Side-chain swaps in a nanobody against a Kribbella CdiI protein

The target is a CdiI immunity protein domain-containing protein from Kribbella.

Target sequence: MGPTDVVGEWEDFVESCTEGYLDDIYEFNNDLDIRALIERLLNDRNLARFQQMGWVRAQVSEVDEKYRAILRPEIDRPTRPWWEARLPRLAGAELAEEFRLRYGVEVEVVND

Starting nanobody, numbered sequentially along the chain: EVQLVESGGGLVQAGGSLRLSCVASGITSRRFFLAWYRQPPGNERDWVATILFFEEFKADSVKGRFTVSRDNAKNTLYLQMNSLEPEDTATYYCWDIFNDIWGQGTLVTVSS

Predicted complex (target, then binder):
Amino acid sequence: MGPTDVVGEWEDFVESCTEGYLDDIYEFNNDLDIRALIERLLNDRNLARFQQMGWVRAQVSEVDEKYRAILRPEIDRPTRPWWEARLPRLAGAELAEEFRLRYGVEVEVVND
Amino acid sequence: EVQLVESGGGLVQAGGSLRLSCVASGITSRRFFLAWYRQPPGNERDWVATILFFEEFKADSVKGRFTVSRDNAKNTLYLQMNSLEPEDTATYYCWDIFNDIWGQGTLVTVSS
Repeated sequence: MGPTDVVGEWEDFVESCTEGYLDDIYEFNNDLDIRALIERLLNDRNLARFQQMGWVRAQVSEVDEKYRAILRPEIDRPTRPWWEARLPRLAGAELAEEFRLRYGVEVEVVND
Repeated sequence: EVQLVESGGGLVQAGGSLRLSCVASGITSRRFFLAWYRQPPGNERDWVATILFFEEFKADSVKGRFTVSRDNAKNTLYLQMNSLEPEDTATYYCWDIFNDIWGQGTLVTVSS
């Protein structure tokens, strides 16, 4: 697999979080890291000047707004990028337990 | 861990062509994103080309003469260099933007 469509992957991750992310903390963090990779592309000075990058920024911003809307506001870690500073308000049982154990935070649990 | 190996460099007369390859090896589930750079003798490394979202992004100095492509099945990024000029003489490097890993480079010498 060559270059990854990280914008599509970010959108898929955000949709999973709006429904309640069902995988474990390691998969969650791996998917969250997609946004850090997007940030590197958006800030690449060689790419930033191309008109196509403006469309990429707009698409990412639209997905970012969806993710911001589901983050819990009482968990704020200002020294981290905004996508790492808060946790989504819904999670599957396994991830929710990891949030509680690692961060001391309760989120709403979704189960099937 | 990903390793990058460039190949295809050599000595060519002005007006000639070469095709460079960058092979990403070492089985990994990590995301990667490859770009071509070059370092002319005594100078800094300069970005040359990459492919993102199925589109080429190229430095102005190589537009119309170089073409970047990839073979996802082989984890290989190619650089087709046509109408070579002595100013294209450089060590050509492959860089993984996401992992900050460089290949060892392949030397291209264009004689007049």

All structures and binding effects described here come from computation, not from measurement.

1. The first variant makes two swaps in the nanobody's CDR3, Trp95→Val and Phe98→Trp. Predicted affinity is lower than that of the starting design. Position 95 has no steady target contact with either residue. Phe98 lies against the target's helical Val6, Leu37 and Leu41, whereas Trp98 keeps Leu37 and trades the other two for Ile34. The larger ring may fit this hydrophobic patch less well, although removing Trp95 could also disturb the nanobody itself.

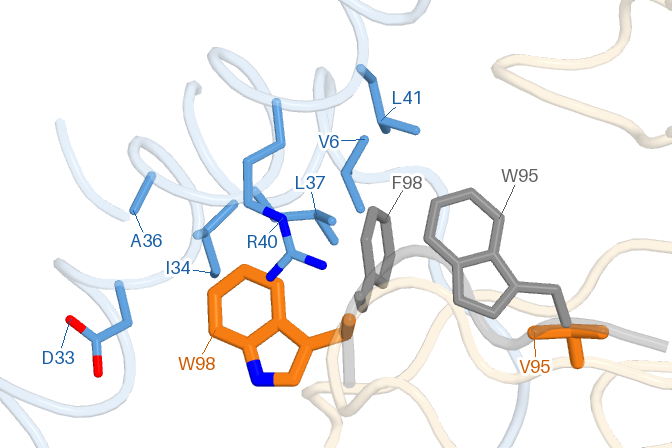
Phe98→Trp and Trp95→Val near target Val6, Ile34, Leu37 and Leu41, with old side chains gray, new ones orange and target residues blue. Only one of the repeated predictions is pictured each time, with dashes for its possible hydrogen bonds; the description keeps to bonds found in a majority of the models.

2. Phe32→Glu, in CDR1, gives a predicted loss. The phenylalanine rests on Gly2 near the target's N-terminus, while the glutamate finds no lasting partner. A small nonpolar contact seems to have been exchanged for a charge with nothing to pair with.

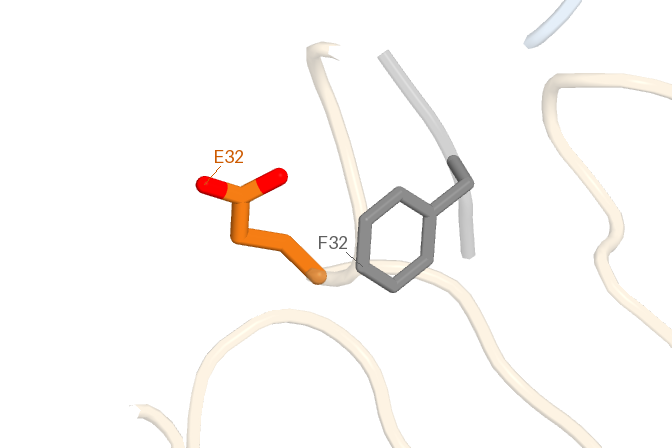
Phe32→Glu, with the old binder laid onto the new pose and no target residue near enough to draw.

3. With Thr50→Trp and Phe53→Tyr in CDR2, the nanobody is a poorer predicted binder. Thr50 only grazes target Leu47, but Trp50 meets Leu41, Asp44 and Leu47. Residue 53 leaves target Val7 and Val56 for Val6 and Glu9, hydrogen-bonding to the latter. The pose shifts, and framework Tyr37 loses its hydrogen bond to target Asn46. The bulky tryptophan may be displacing the nanobody, but the two swaps cannot be separated here.

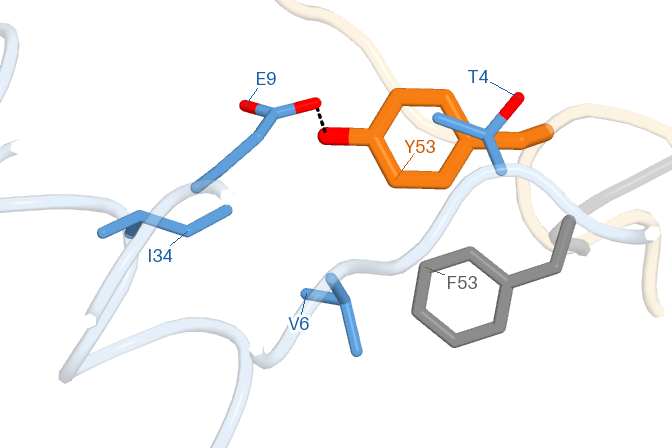
Phe53→Tyr beside target Thr4, Val6, Glu9 and Ile34, with the old binder laid onto the new pose.

4. Asp100→Glu lengthens a CDR3 side chain by one methylene group. Predicted affinity is higher, and this becomes the best design so far. The aspartate has no steady contact, whereas the glutamate lies along the target's helical Arg40 and forms a salt bridge with it. Nearby, the nanobody's Phe98 picks up target Ala36. Since both acids carry the same charge, the benefit probably comes from reach.

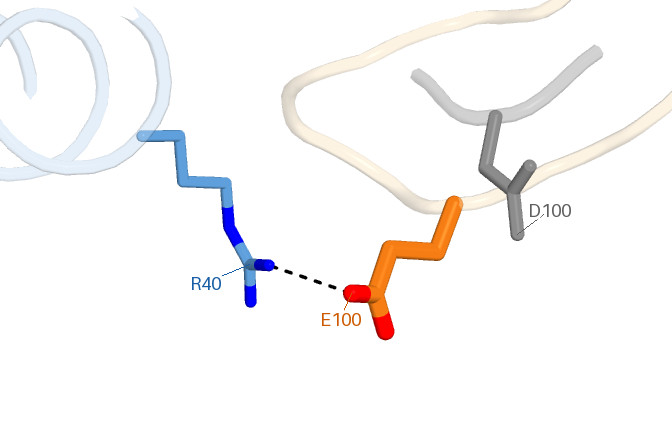
Asp100→Glu beside target Arg40.

5. Phe53→Tyr is now paired with Phe57→Met, also in CDR2. The result is a predicted gain, and both swaps join Glu100 in the best design so far. Phe53, which by now touches target Asp5, gives way to a tyrosine that contacts Thr4, Trp55 and Val56 and hydrogen-bonds to the Val7 backbone. Met57 keeps the phenylalanine's contacts with target Leu47, Phe50 and Gln52 and adds Met53, perhaps because a flexible chain follows this surface more closely than a ring. The nanobody's Lys58 also gains a backbone hydrogen bond to target Arg49. Neither swap can be credited alone, but comparison with variant 3 shows that Tyr53 settles differently in different company.

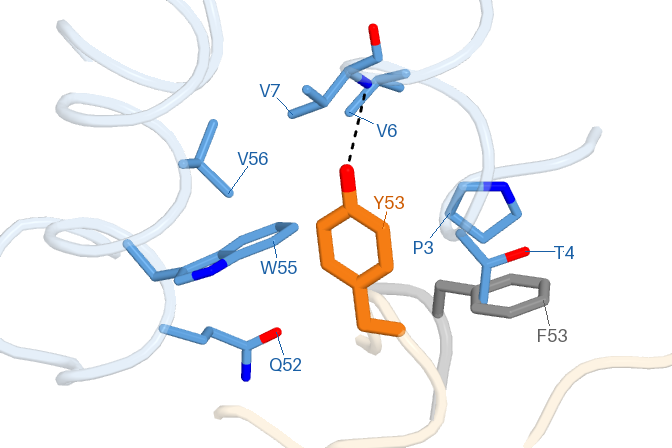
Phe53→Tyr among target Thr4, Val7, Trp55 and Val56, with the old binder laid onto the new pose.

6. Ser29→Phe in CDR1 and Glu55→Lys in CDR2 leave predicted affinity about the same, so neither is kept. Ser29 merely brushes target Asn30, and Phe29 has no steady contact. Lys55 retains the glutamate's packing and backbone hydrogen bond with target Gln52 and also touches Trp55. A backbone bond can survive a reversal of side-chain charge, which may explain the apparent tolerance.

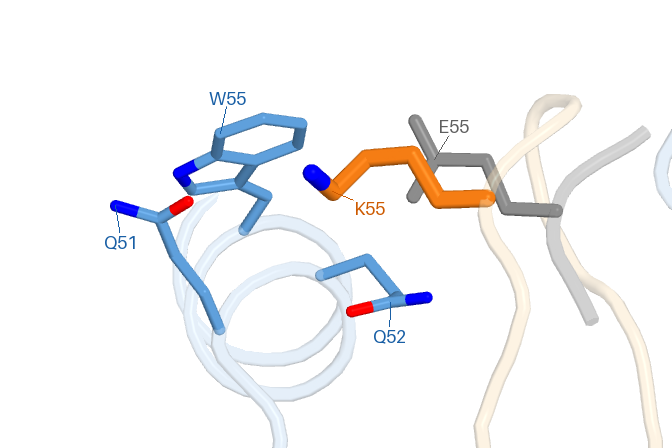
Glu55→Lys beside target Gln51, Gln52 and Trp55.

7. Two CDR1 swaps, Ser29→Thr and Phe33→Trp, lower predicted affinity. Thr29 makes no lasting contact. Phe33 sits on target Leu37 and Leu41, while Trp33 keeps Leu41 but touches Thr4 in place of Leu37. The nanobody's Tyr53 also loses its hydrogen bond to the target backbone. The indole may be too large for this site, though it is not tested alone.

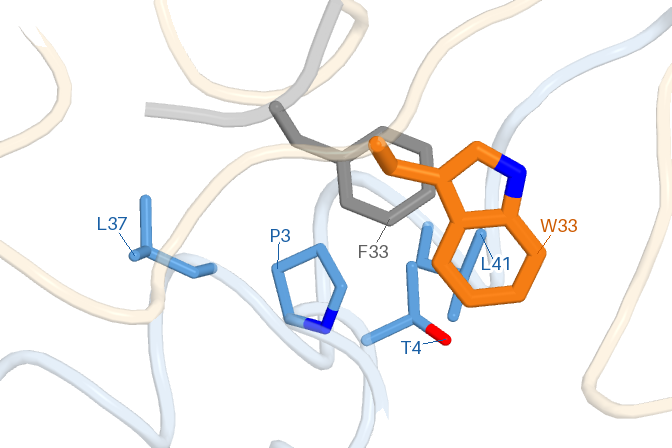
Phe33→Trp near target Pro3, Thr4, Leu37 and Leu41.

8. Phe33→Tyr adds only a hydroxyl group, and the variant is a poorer predicted binder. Tyr33 keeps target Leu37, contacts Val6 and hydrogen-bonds to Glu9, but leaves Leu41. Elsewhere, the bond from nanobody Tyr37 to target Asn46 disappears. The hydroxyl appears to draw the ring away from its seat on the two leucines, at a cost that the new hydrogen bond does not repay.

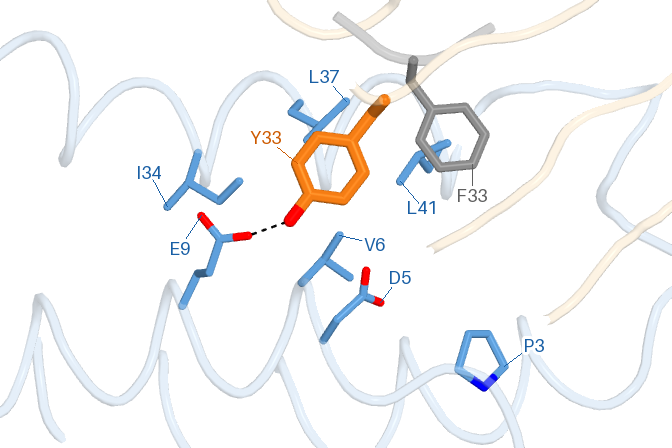
Phe33→Tyr among target Val6, Glu9, Leu37 and Leu41.

9. Ile51→Lys and Leu52→Met change adjacent CDR2 residues and bring a large predicted loss. Beforehand, Ile51 has no steady target contact and Leu52 lies against target Gln52. Afterwards, the complex cannot be modelled with confidence, so there are no new contacts to interpret. Position 51 often faces a nanobody's core, where a charge would be disruptive, but that explanation is conjecture.

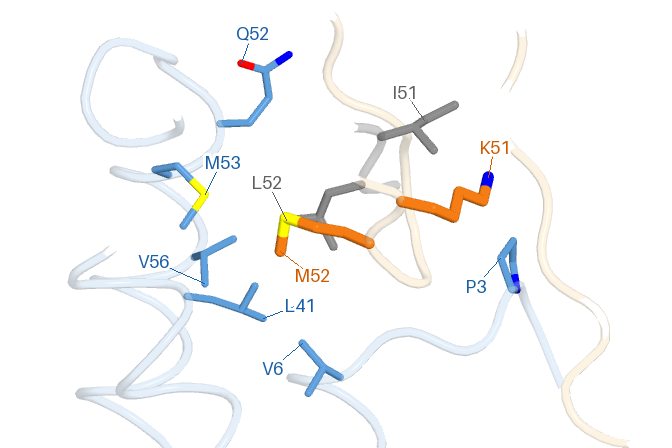
Leu52→Met and Ile51→Lys near target Val6, Leu41, Gln52 and Val56.

10. With Phe33→Arg alone, predicted affinity is far lower. The arginine retains target Leu37 but not Leu41, and it forms no salt bridge. The pose shifts, and the nanobody's Tyr53 loses both target Thr4 and its bond to the Val7 backbone. A charged, flexible side chain seems a poor substitute for a flat nonpolar ring on this leucine pair.

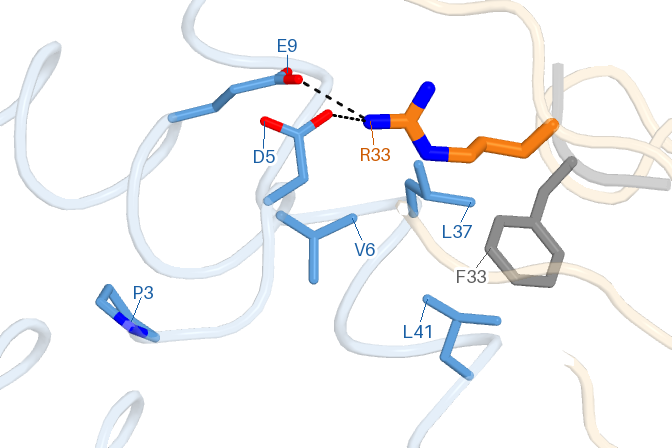
Phe33→Arg near target Val6, Glu9, Leu37 and Leu41.

11. Combining Phe33→Ala with the reversion Met57→Phe produces a predicted loss. Ala33 reaches only Leu37 of the target's two leucines. Phe57 keeps target Leu47 and Phe50 and gains Pro3, but gives up Gln52 and Met53 as the pose shifts. Either swap could be responsible, although every replacement for Phe33 has now surrendered one of the leucines.

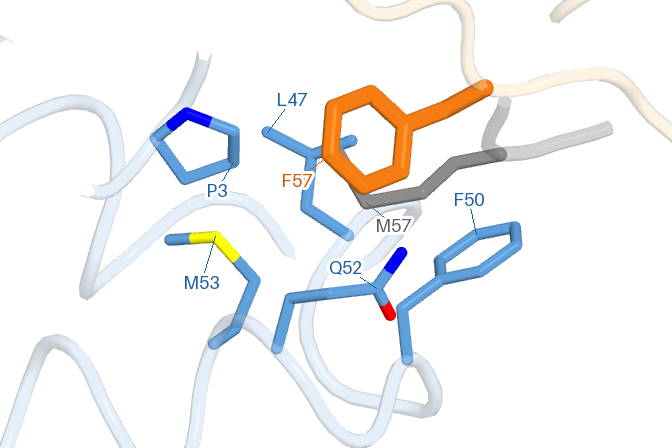
Met57→Phe among target Pro3, Leu47, Phe50, Gln52 and Met53.

12. Glu100→Gln removes a charge from CDR3. Predicted affinity is essentially unchanged, and Glu100 stays. The glutamine still lies along target Arg40, with a hydrogen bond in place of the salt bridge. Together with the result for aspartate, this suggests that length matters more here than charge.

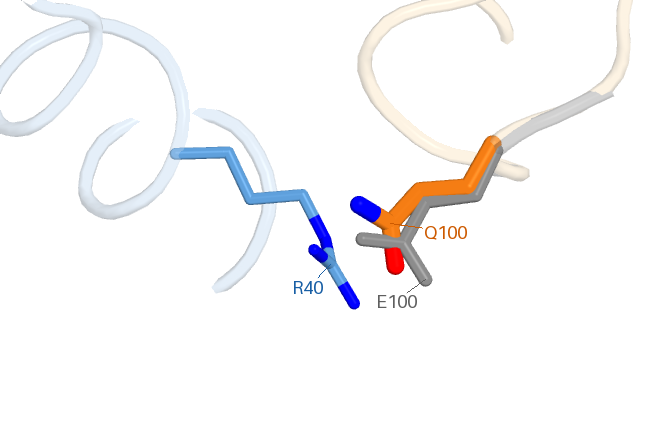
Glu100→Gln beside target Arg40.

13. Arg31→Ile in CDR1, together with Glu100→Gly, makes a poorer predicted binder. Arg31 forms a salt bridge with target Glu9, hydrogen-bonds to the Asn30 backbone and contacts Asp33 and Ile34. Isoleucine replaces all of this with a contact to Val6, while Gly100 scarcely reaches target Arg40. Two polar attachments go at once, and their shares in the loss are unknown.

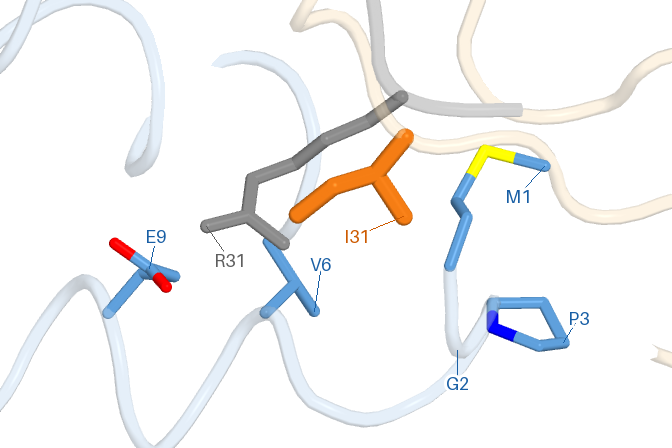
Arg31→Ile near target Pro3, Val6 and Glu9, with the old binder laid onto the new pose.

14. Phe54→Asp in CDR2 and Ile97→Tyr in CDR3 raise predicted affinity, and both are carried into the best design so far. Position 54 has no steady contact before or after. Ile97 lies against target Arg40 and Leu41. Tyr97 keeps Leu41, makes a backbone hydrogen bond with Arg40, and extends to Asp44 in a target loop, which it both touches and hydrogen-bonds. A ring with a polar tip suits this boundary between nonpolar and acidic surface, though a contribution from Asp54 cannot be excluded.

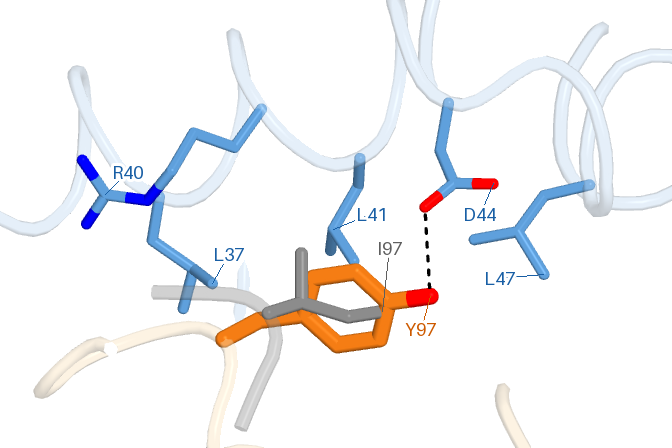
Ile97→Tyr beside target Arg40, Leu41 and Asp44.

15. Glu100→Gln, repeated on this new background, again makes no clear difference to predicted affinity and is not kept. This time Gln100 rests against target Arg40 with neither a salt bridge nor a hydrogen bond. The result strengthens the inference that lying alongside the arginine supplies much of this position's value.

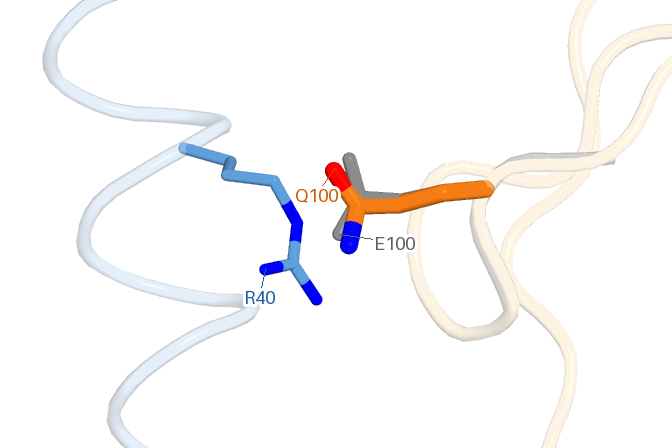
Glu100→Gln with target Arg40.

16. For Arg31→Val with Tyr53→Met, the predicted loss is large. In the best design so far, Arg31 forms salt bridges with target Glu9 and Asp31, hydrogen-bonds to Asn30 and contacts Ile34. Valine only skims Asp5 and Glu9. Met53 keeps target Thr4 and Trp55 but drops the tyrosine's contacts with Gln52 and Val56, and the nanobody's Tyr97 loses target Asp44. The damage is spread across all three CDRs and cannot be assigned to one swap.

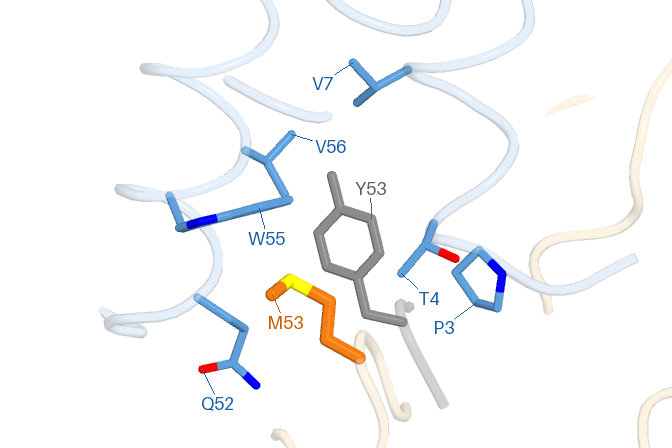
Tyr53→Met among target Thr4, Gln52, Trp55 and Val56.

17. Phe32→Gly and Glu100→Gly remove two side chains, and predicted affinity is much lower. Phe32 has only a glancing contact with target Met1, and Gly32 has no steady one. Gly100 lets go of target Arg40, and the nanobody's Arg30 loses its salt bridge to target Asp31. The direct contact of Phe32 is too slight to explain much, so its ring may also help to shape CDR1, which would fit variant 2.

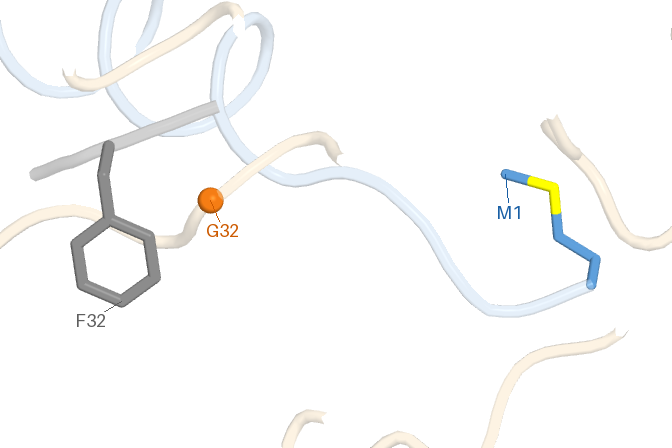
Phe32→Gly near target Met1.

18. Arg31→Glu with Tyr97→Trp yields a poorer predicted binder. Glu31 still touches target Ile34, but it forfeits both salt bridges and puts a negative charge close to Glu9. Trp97 keeps the backbone bond with target Arg40 and the contacts with Leu41 and Asp44, and adds Leu47, but lacks the hydrogen bond to Asp44. Charge repulsion and the missing hydroxyl are both plausible causes.

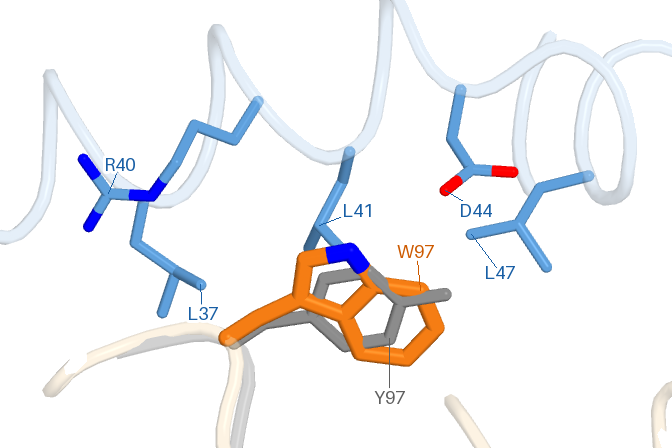
Tyr97→Trp among target Arg40, Leu41, Asp44 and Leu47.

The best design overall is variant 14, which carries Phe53→Tyr, Phe54→Asp, Phe57→Met, Ile97→Tyr and Asp100→Glu. Its predicted affinity is far higher than that of the starting nanobody, and its interface is modelled with confidence.

Final sequence: EVQLVESGGGLVQAGGSLRLSCVASGITSRRFFLAWYRQPPGNERDWVATILYDEEMKADSVKGRFTVSRDNAKNTLYLQMNSLEPEDTATYYCWDYFNEIWGQGTLVTVSS

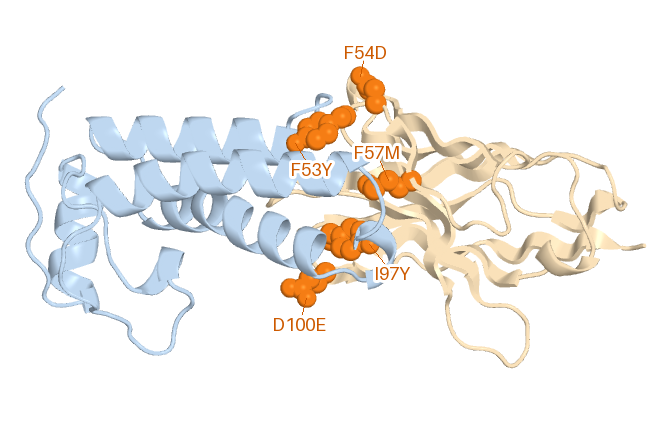
The whole final complex, with the target pale blue, the nanobody pale orange and side chains that differ from the start as orange spheres.

Against this target, the predictions favor nonpolar rings on the hydrophobic helical surface and long polar side chains around it. The clearest preference is for phenylalanine at nanobody position 33, covering target Val6, Leu37 and Leu41, with Phe98 also resting on Leu37. Position 100 needs enough length to lie along target Arg40, and glutamate and glutamine serve about equally. Phe32 is worth keeping despite its slight contact.

Other preferences rest on paired swaps and are less certain. They are Arg31 facing the target's acidic Glu9 and Asp31, Tyr97 spanning target Leu41 and Asp44, Tyr53 against target Trp55 and Val56, and flexible Met57 against target Leu47, Phe50 and Met53. Framework Trp47 and Asp60, never varied, hold the target's Phe50 and Arg49, respectively.

The predictions argue against polar or charged replacements at position 33 and, more tentatively, against an acid or a short nonpolar residue at 31, glycine at 32 or 100, tryptophan at 33, 50, 97 or 98, and changing 51 and 52 together. An added contact is no advantage in itself when it comes with the loss of existing ones.